# Mutating a minibinder against a histidine kinase/HSP90-like ATPase domain

The starting design is a 64-residue minibinder that lies against its target with a strand and a helix. The target is a histidine kinase/HSP90-like ATPase domain-containing protein from Actinomycetota, possibly just one domain of it.

Starting design: MSEELERIIEDLIESARRNGTPQLRVDPVFVEFARGYSLEEAVRFFRLFAEPLLEVLREEERRQ

Target: MNKNNQDVIMVKIPNSSSFTHLIRVGLTTLLRIHRISSDDLETFTNSVQKGVDELSQTGRDIVAYYKIDEGQIVIDLQCDGKKLQFSSSFS

This is the structural model for those sequences.
Amino acid sequence: MNKNNQDVIMVKIPNSSSFTHLIRVGLTTLLRIHRISSDDLETFTNSVQKGVDELSQTGRDIVAYYKIDEGQIVIDLQCDGKKLQFSSSFS
Amino acid sequence: MSEELERIIEDLIESARRNGTPQLRVDPVFVEFARGYSLEEAVRFFRLFAEPLLEVLREEERRQ
């Protein structure tokens, strides 16, 4: 919260159907490493995947920035200048 | 093959030393961790992430 460098991980993948699910894999892996769980995580993860699917229609590489800040996980998805952000609270 | 996983881990460690941030390029995928992120946790992440990544790469190769 107090640091300018809030990104935990950045993942860049090509815009192909076999690669796009790796954004979700990165999310669930990061949650597991940091022992993050909450009732809303399945809904959150599904929303992120829907955003990835939307961005994948552009044909450009997709970049995901994962951020963890006290009690919150945030994902910024970027593709060809388009940006989507998703966040969820956890304890 | 665990040889590929070992190379990925070695690249991660080398990148942290060279760039100050752990990073890995497994073409066409690139992963970078924030400055100050624990190298131990980054290695743990890659051990879990690398298997799905390698599976995707093998699947793409088979599709020709």

The binder's strand, V29 to F33, pairs with a target strand through backbone hydrogen bonds to M10 and K12. Its second helix runs over the target's surface from I33 to F19. All structures and outcomes here are computed, and none has been checked by experiment.

## The strand, its loops and the helix

What happens with V29->H and L48->Y together? Binder V29 packs against target I13 and F19, and binder L48 against target T29 and R32. Predicted affinity falls sharply, and the mutant has no reliable bound position. A polar ring may not suit the nonpolar pocket, or tyrosine may crowd the helix, but the two effects cannot be separated.

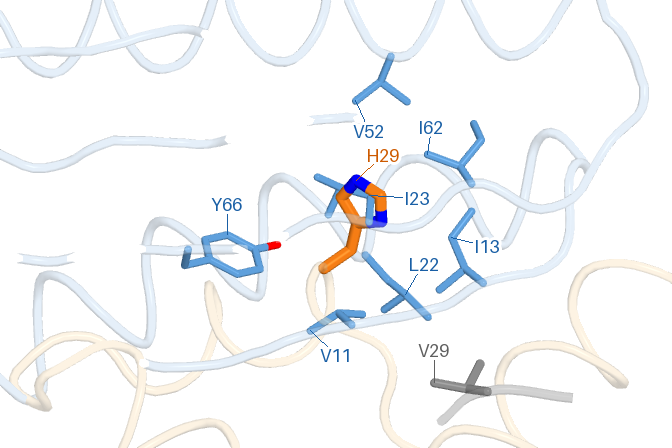
V29->H overlaid on the earlier pose, with the old side chain gray, the new one orange and target residues, including V11, I13 and L22, blue. Throughout, dashed lines are the polar contacts of just the one model drawn; the text counts only contacts that most of the models share.

How does A34->R fare, where the binder's alanine touches target V8 and hydrogen-bonds to it through the backbone? Predicted binding is about the same. Arginine keeps both interactions and reaches target M10, so there seems to be room for a long side chain but little reward. The starting design stays the running best.

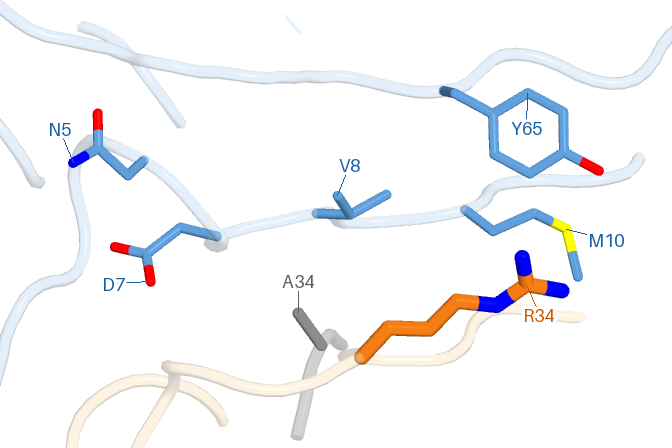
A34->R near target D7, V8 and M10.

Can D27->G matter, when this binder loop residue has no lasting contact with the target? Predicted affinity rises, and the mutant becomes the running best. Glycine makes no steady contact either. Elsewhere, binder Y37 gains target D7 and I9 and binder F45 gains target I33, while binder V31 and F45 lose target I9 and L30, respectively. Glycine may let the loop settle more comfortably, though the contacts do not establish why.

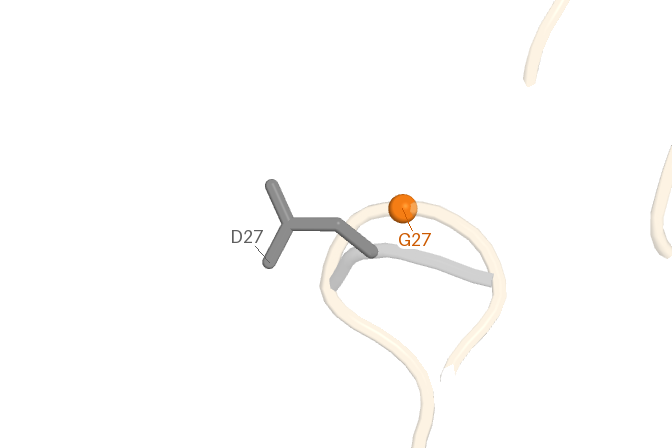
D27->G, with no target residue close enough to draw.

With G27 in place, what does E60->H do? The binder's glutamate hydrogen-bonds to target S18 and rests on F19. Predicted affinity hardly moves. Histidine keeps the F19 contact without the hydrogen bond, which suggests that this bond contributes little.

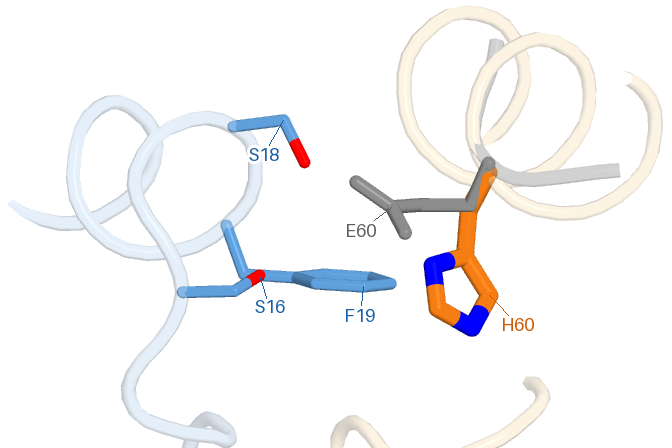
E60->H beside target S16, S18 and F19.

## Along the paired strand

What follows from P28->G, at a binder proline that packs against target P14 and F19? Predicted binding is weaker. Glycine only grazes target K12, I13 and P14. The likely cost is the loss of a nonpolar ring that both covers F19 and stiffens the approach to the strand.

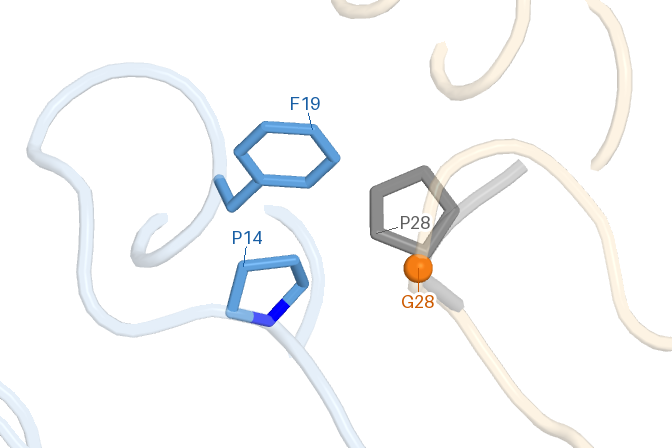
P28->G next to target P14 and F19.

And F33->Y, which adds a hydroxyl to the binder ring lying on target I9? Predicted affinity falls. Tyrosine still packs on I9, so the contacts offer no clear explanation. One possibility is that the hydroxyl sits in nonpolar surroundings without a partner.

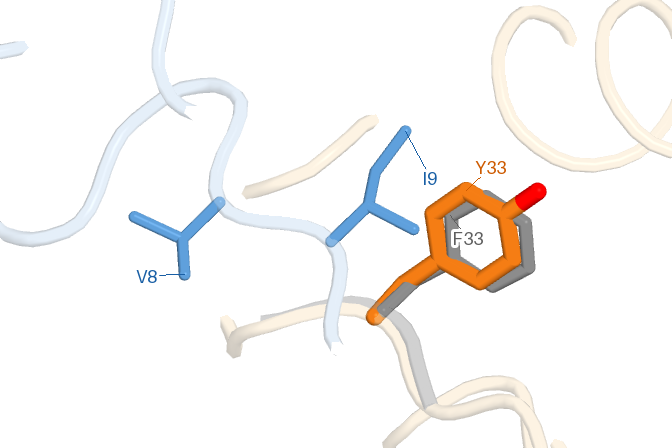
F33->Y beside target V8 and I9.

Suppose the strand takes E32->K and F33->E at once? Binder E32 makes a backbone hydrogen bond with target M10, and F33 covers target I9. Predicted binding is much weaker. Lysine keeps the backbone bond and packs on M10, whereas glutamate leaves I9 and just brushes target V8. Trading an aromatic ring for a charge at a hydrophobic site is a plausible cause, but this mutant does not isolate it.

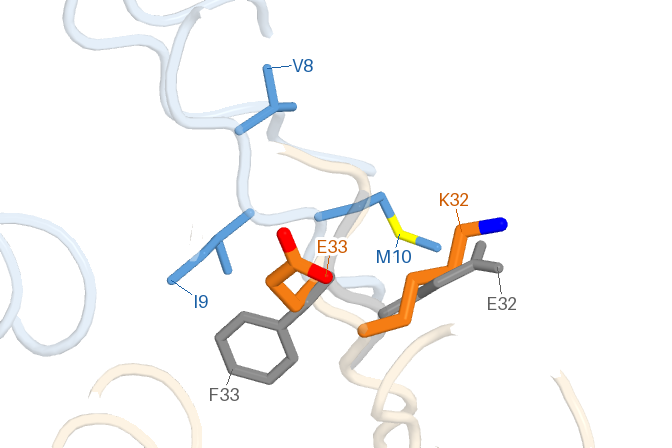
E32->K and F33->E across from target V8, I9 and M10.

## The helix face and nearby loops

How do P28->L and L48->Q behave as a pair? The binder's proline sits on target P14 and F19, and its leucine on target T29 and R32. Predicted affinity drops steeply, and no dependable pose emerges. Leucine lacks proline's backbone constraint and glutamine makes a nonpolar contact polar, so either or both could be responsible.

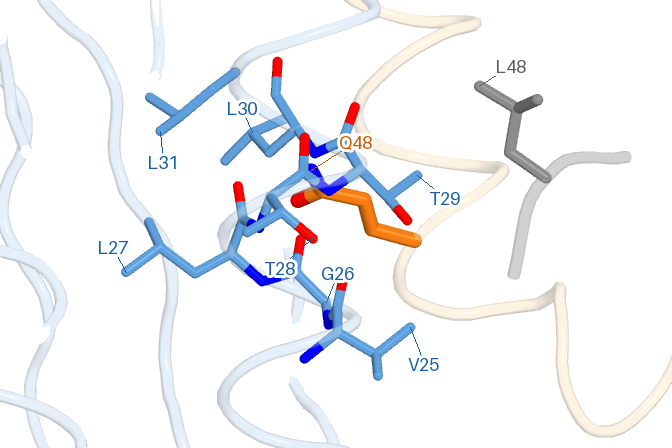
L48->Q overlaid on the earlier pose, near target V25, T28 and T29.

What about F45->Q with F49->M? Binder F45 spans target I9, G26, T29 and I33, while binder F49 covers target L22, V25 and G26. The result is far weaker predicted binding. Of those target residues, glutamine retains only I33, and methionine touches only T29. Since target G26 has no side chain, it probably leaves a hollow that broad rings fill better than flexible chains do.

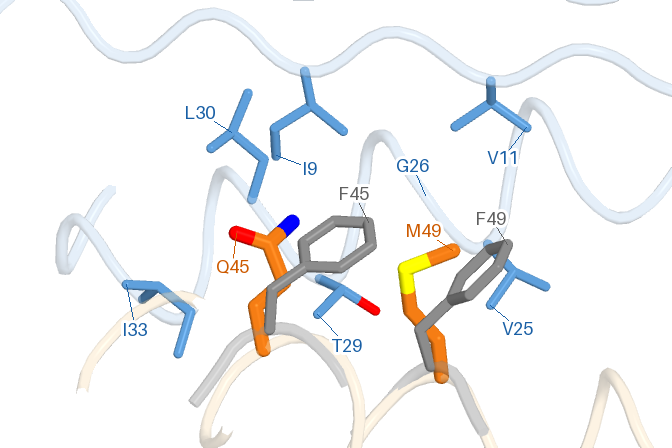
F45->Q and F49->M facing target I9, V25, G26, T29 and I33.

Where do A34->T and V56->S lead? In the running best, binder A34 touches target N5 and V8, with a backbone bond to V8, and binder V56 packs against target S18, F19 and L22. Predicted binding is stronger, so both mutations join G27 in the running best.

Threonine keeps the V8 interactions and adds hydrogen bonds to the backbone of target Q6 and V8. Serine stays against target F19 and L22 while bonding to H21 and the backbone of S18. Small hydroxyl side chains appear to suit these edges, where polar partners are within reach, although neither mutation can be credited separately.

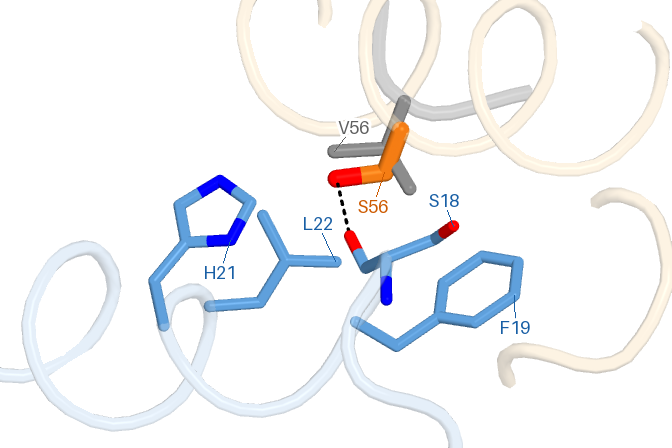
V56->S among target S18, F19, H21 and L22.

## Outer contacts of the strand and helix

On this background, what comes of E32->R plus E60->H? Binder E32 packs on target M10 and bonds to its backbone, and binder E60 now touches target S18 and F19 and hydrogen-bonds to S16 and S18. Predicted affinity is essentially unchanged. Arginine preserves the M10 interactions, histidine keeps only F19, and binder R63 also loses its bonds to the two serines. These polar links seem dispensable, perhaps because water can replace them.

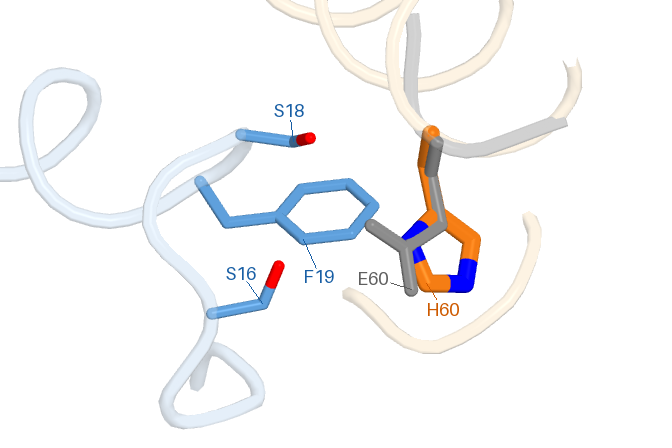
E60->H near target S16, S18 and F19.

What if E60->H is instead paired with F30->L? Binder F30 lies on target M10 and makes a backbone bond with K12, while E60 holds its contacts with target S16, S18 and F19. This time predicted affinity falls. Leucine keeps the same partners, the bonds from positions 60 and 63 to the serines vanish again, and binder Y37 stops packing on target H34. Because the other mutants carrying H60 are neutral, suspicion falls on leucine covering M10 less well, but F30->L is not tested alone.

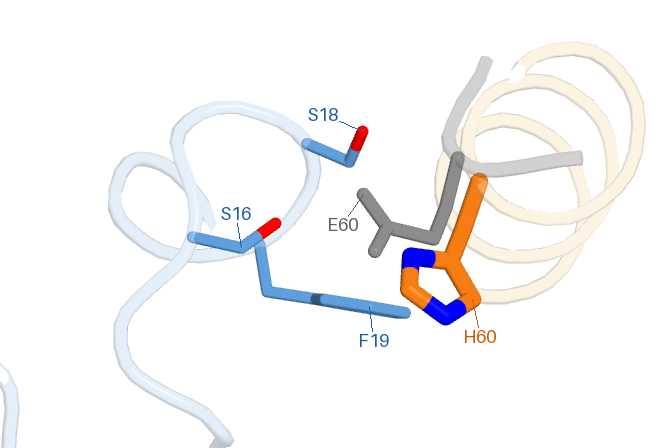
E60->H with target S16, S18 and F19 alongside.

## The interface prolines

How does the helix respond to P52->A, where the binder's proline rests on target V25? Predicted binding becomes much weaker. Alanine still touches V25, and the other changes are modest: binder Y37 loses its packing on target H34, R63 loses a bond to target S16, and F45 gains target L30. These hardly explain so large an effect. Proline often bends a helix, and that shape may help the binder fit.

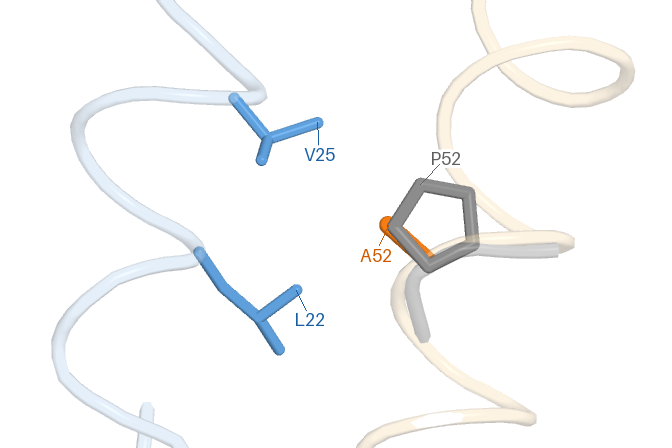
P52->A facing target L22 and V25.

What do P28->G and P52->A give in combination, replacing the binder rings on target P14 and F19 and on V25? Predicted affinity again falls a long way. Alanine stays on V25, but glycine leaves F19 and only skims target K12 to P14. P52->A causes a large loss by itself, so it could account for much of this one.

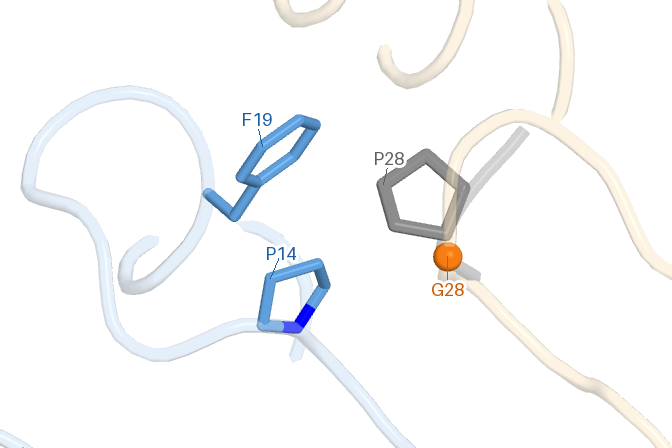
P28->G near target P14 and F19.

Does P28->G alone, replacing that same contact with target P14 and F19, act differently now that the binder carries T34 and S56? Predicted binding is weaker, as it was before. Glycine again makes only glancing contact, and the rest of the interface holds. The repeat supports a local role for this proline.

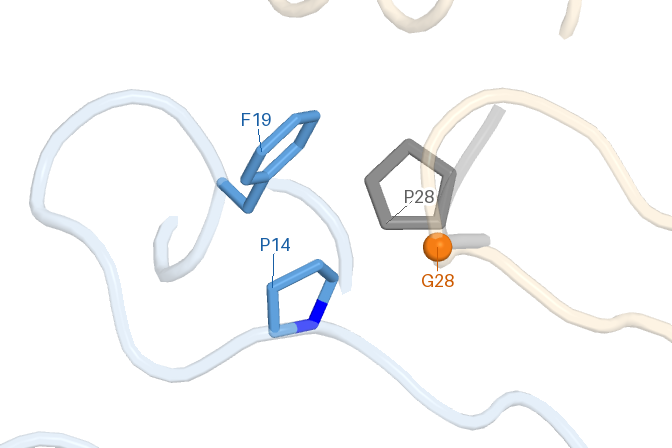
P28->G beside target P14 and F19.

## Around the rim

What is the effect of L57->I, at a binder leucine that packs against target F19? Predicted affinity stays about level. Isoleucine keeps the contact, while binder R44 gains a bond to the backbone of target I33 and binder R63 loses its bonds to target S16 and S18. Either aliphatic shape appears adequate against the F19 ring.

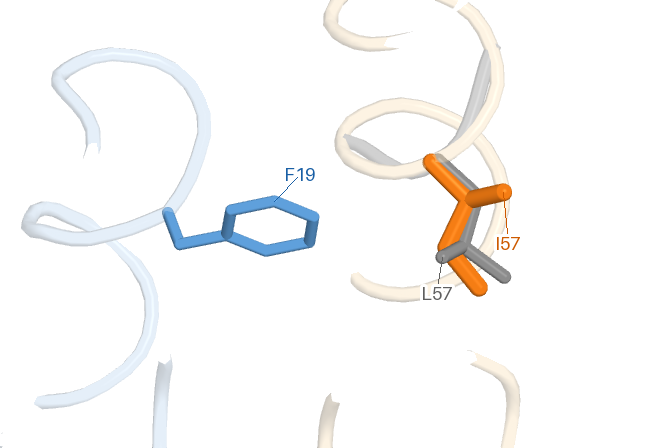
L57->I against target F19.

How about E32->R on its own, reversing the charge of the binder residue that packs and pairs with target M10? There is no appreciable change in predicted binding. Arginine keeps both interactions. The hydrogen bond belongs to the backbone and either side chain can lie along methionine, which probably explains the indifference to charge.

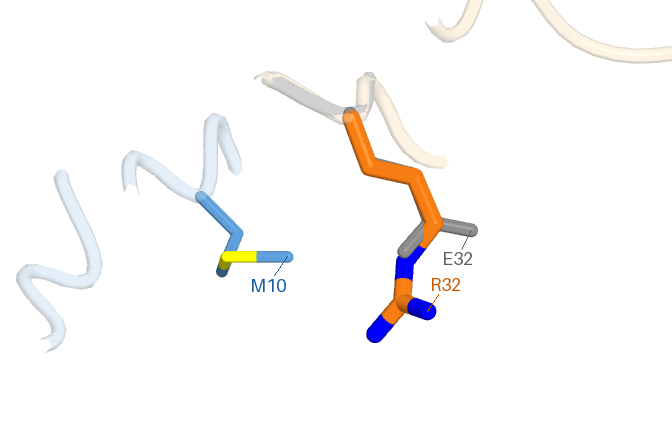
E32->R beside target M10.

What does Y37->I bring? The binder's tyrosine packs against target K3, D7, V8, I9 and H34, and hydrogen-bonds to H34. Predicted affinity falls. Isoleucine keeps D7, V8 and I9 but reaches neither K3 nor H34, and binder E41 bonds to H34 instead. The long ring and its hydroxyl likely bridge the target's strand and helix in a way a shorter side chain cannot.

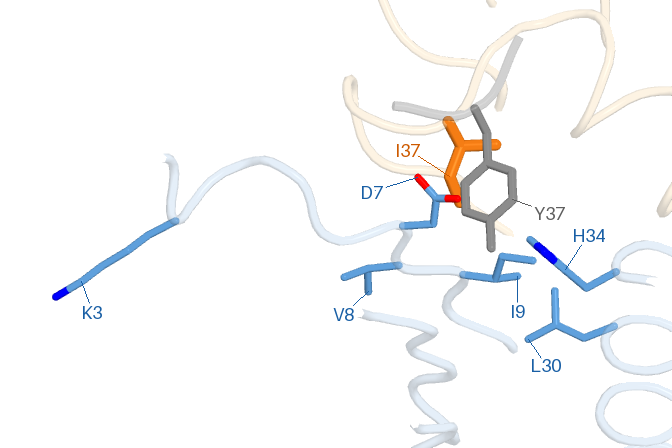
Y37->I among target K3, D7, V8, I9 and H34.

## What the predictions favor

The best design overall carries D27->G, A34->T and V56->S. Its interface is modelled with confidence, and its predicted binding is much stronger than that of the starting design.

Final design: MSEELERIIEDLIESARRNGTPQLRVGPVFVEFTRGYSLEEAVRFFRLFAEPLLESLREEERRQ

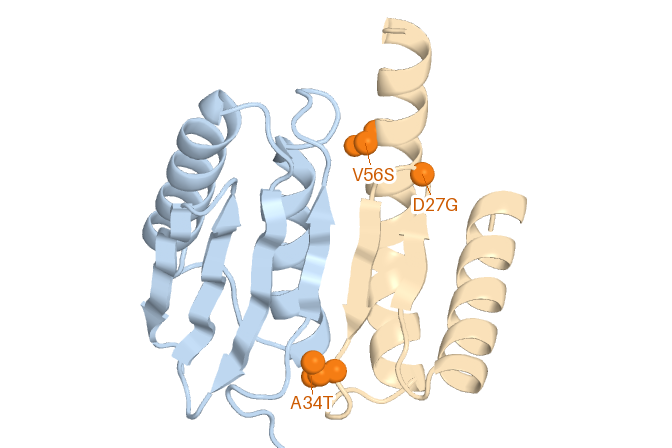
The whole final complex, with the target pale blue, the binder pale orange and the side chains that differ from the start as orange spheres.

The predictions favor a binder strand that pairs with target V8, M10 and K12, beside a helix presenting a nonpolar face. On the binder, single mutations support keeping P28 against target P14 and F19, P52 against V25, F33 on I9 and Y37 reaching H34. Evidence from double mutants also favors aromatic rings at binder positions 30, 45 and 49 and aliphatic side chains at 29 and 48, though their individual shares are unknown.

At the margins, the predictions prefer glycine at binder position 27 and, as a pair, threonine at 34 and serine at 56, whose hydroxyls find target partners. Position 32 accepts glutamate or arginine, 57 leucine or isoleucine, and 60 glutamate or histidine. The changes to avoid are replacing either interface proline, shortening Y37, and putting polar or charged groups where the binder covers target I9, I13 and the helix surface around G26 and T29.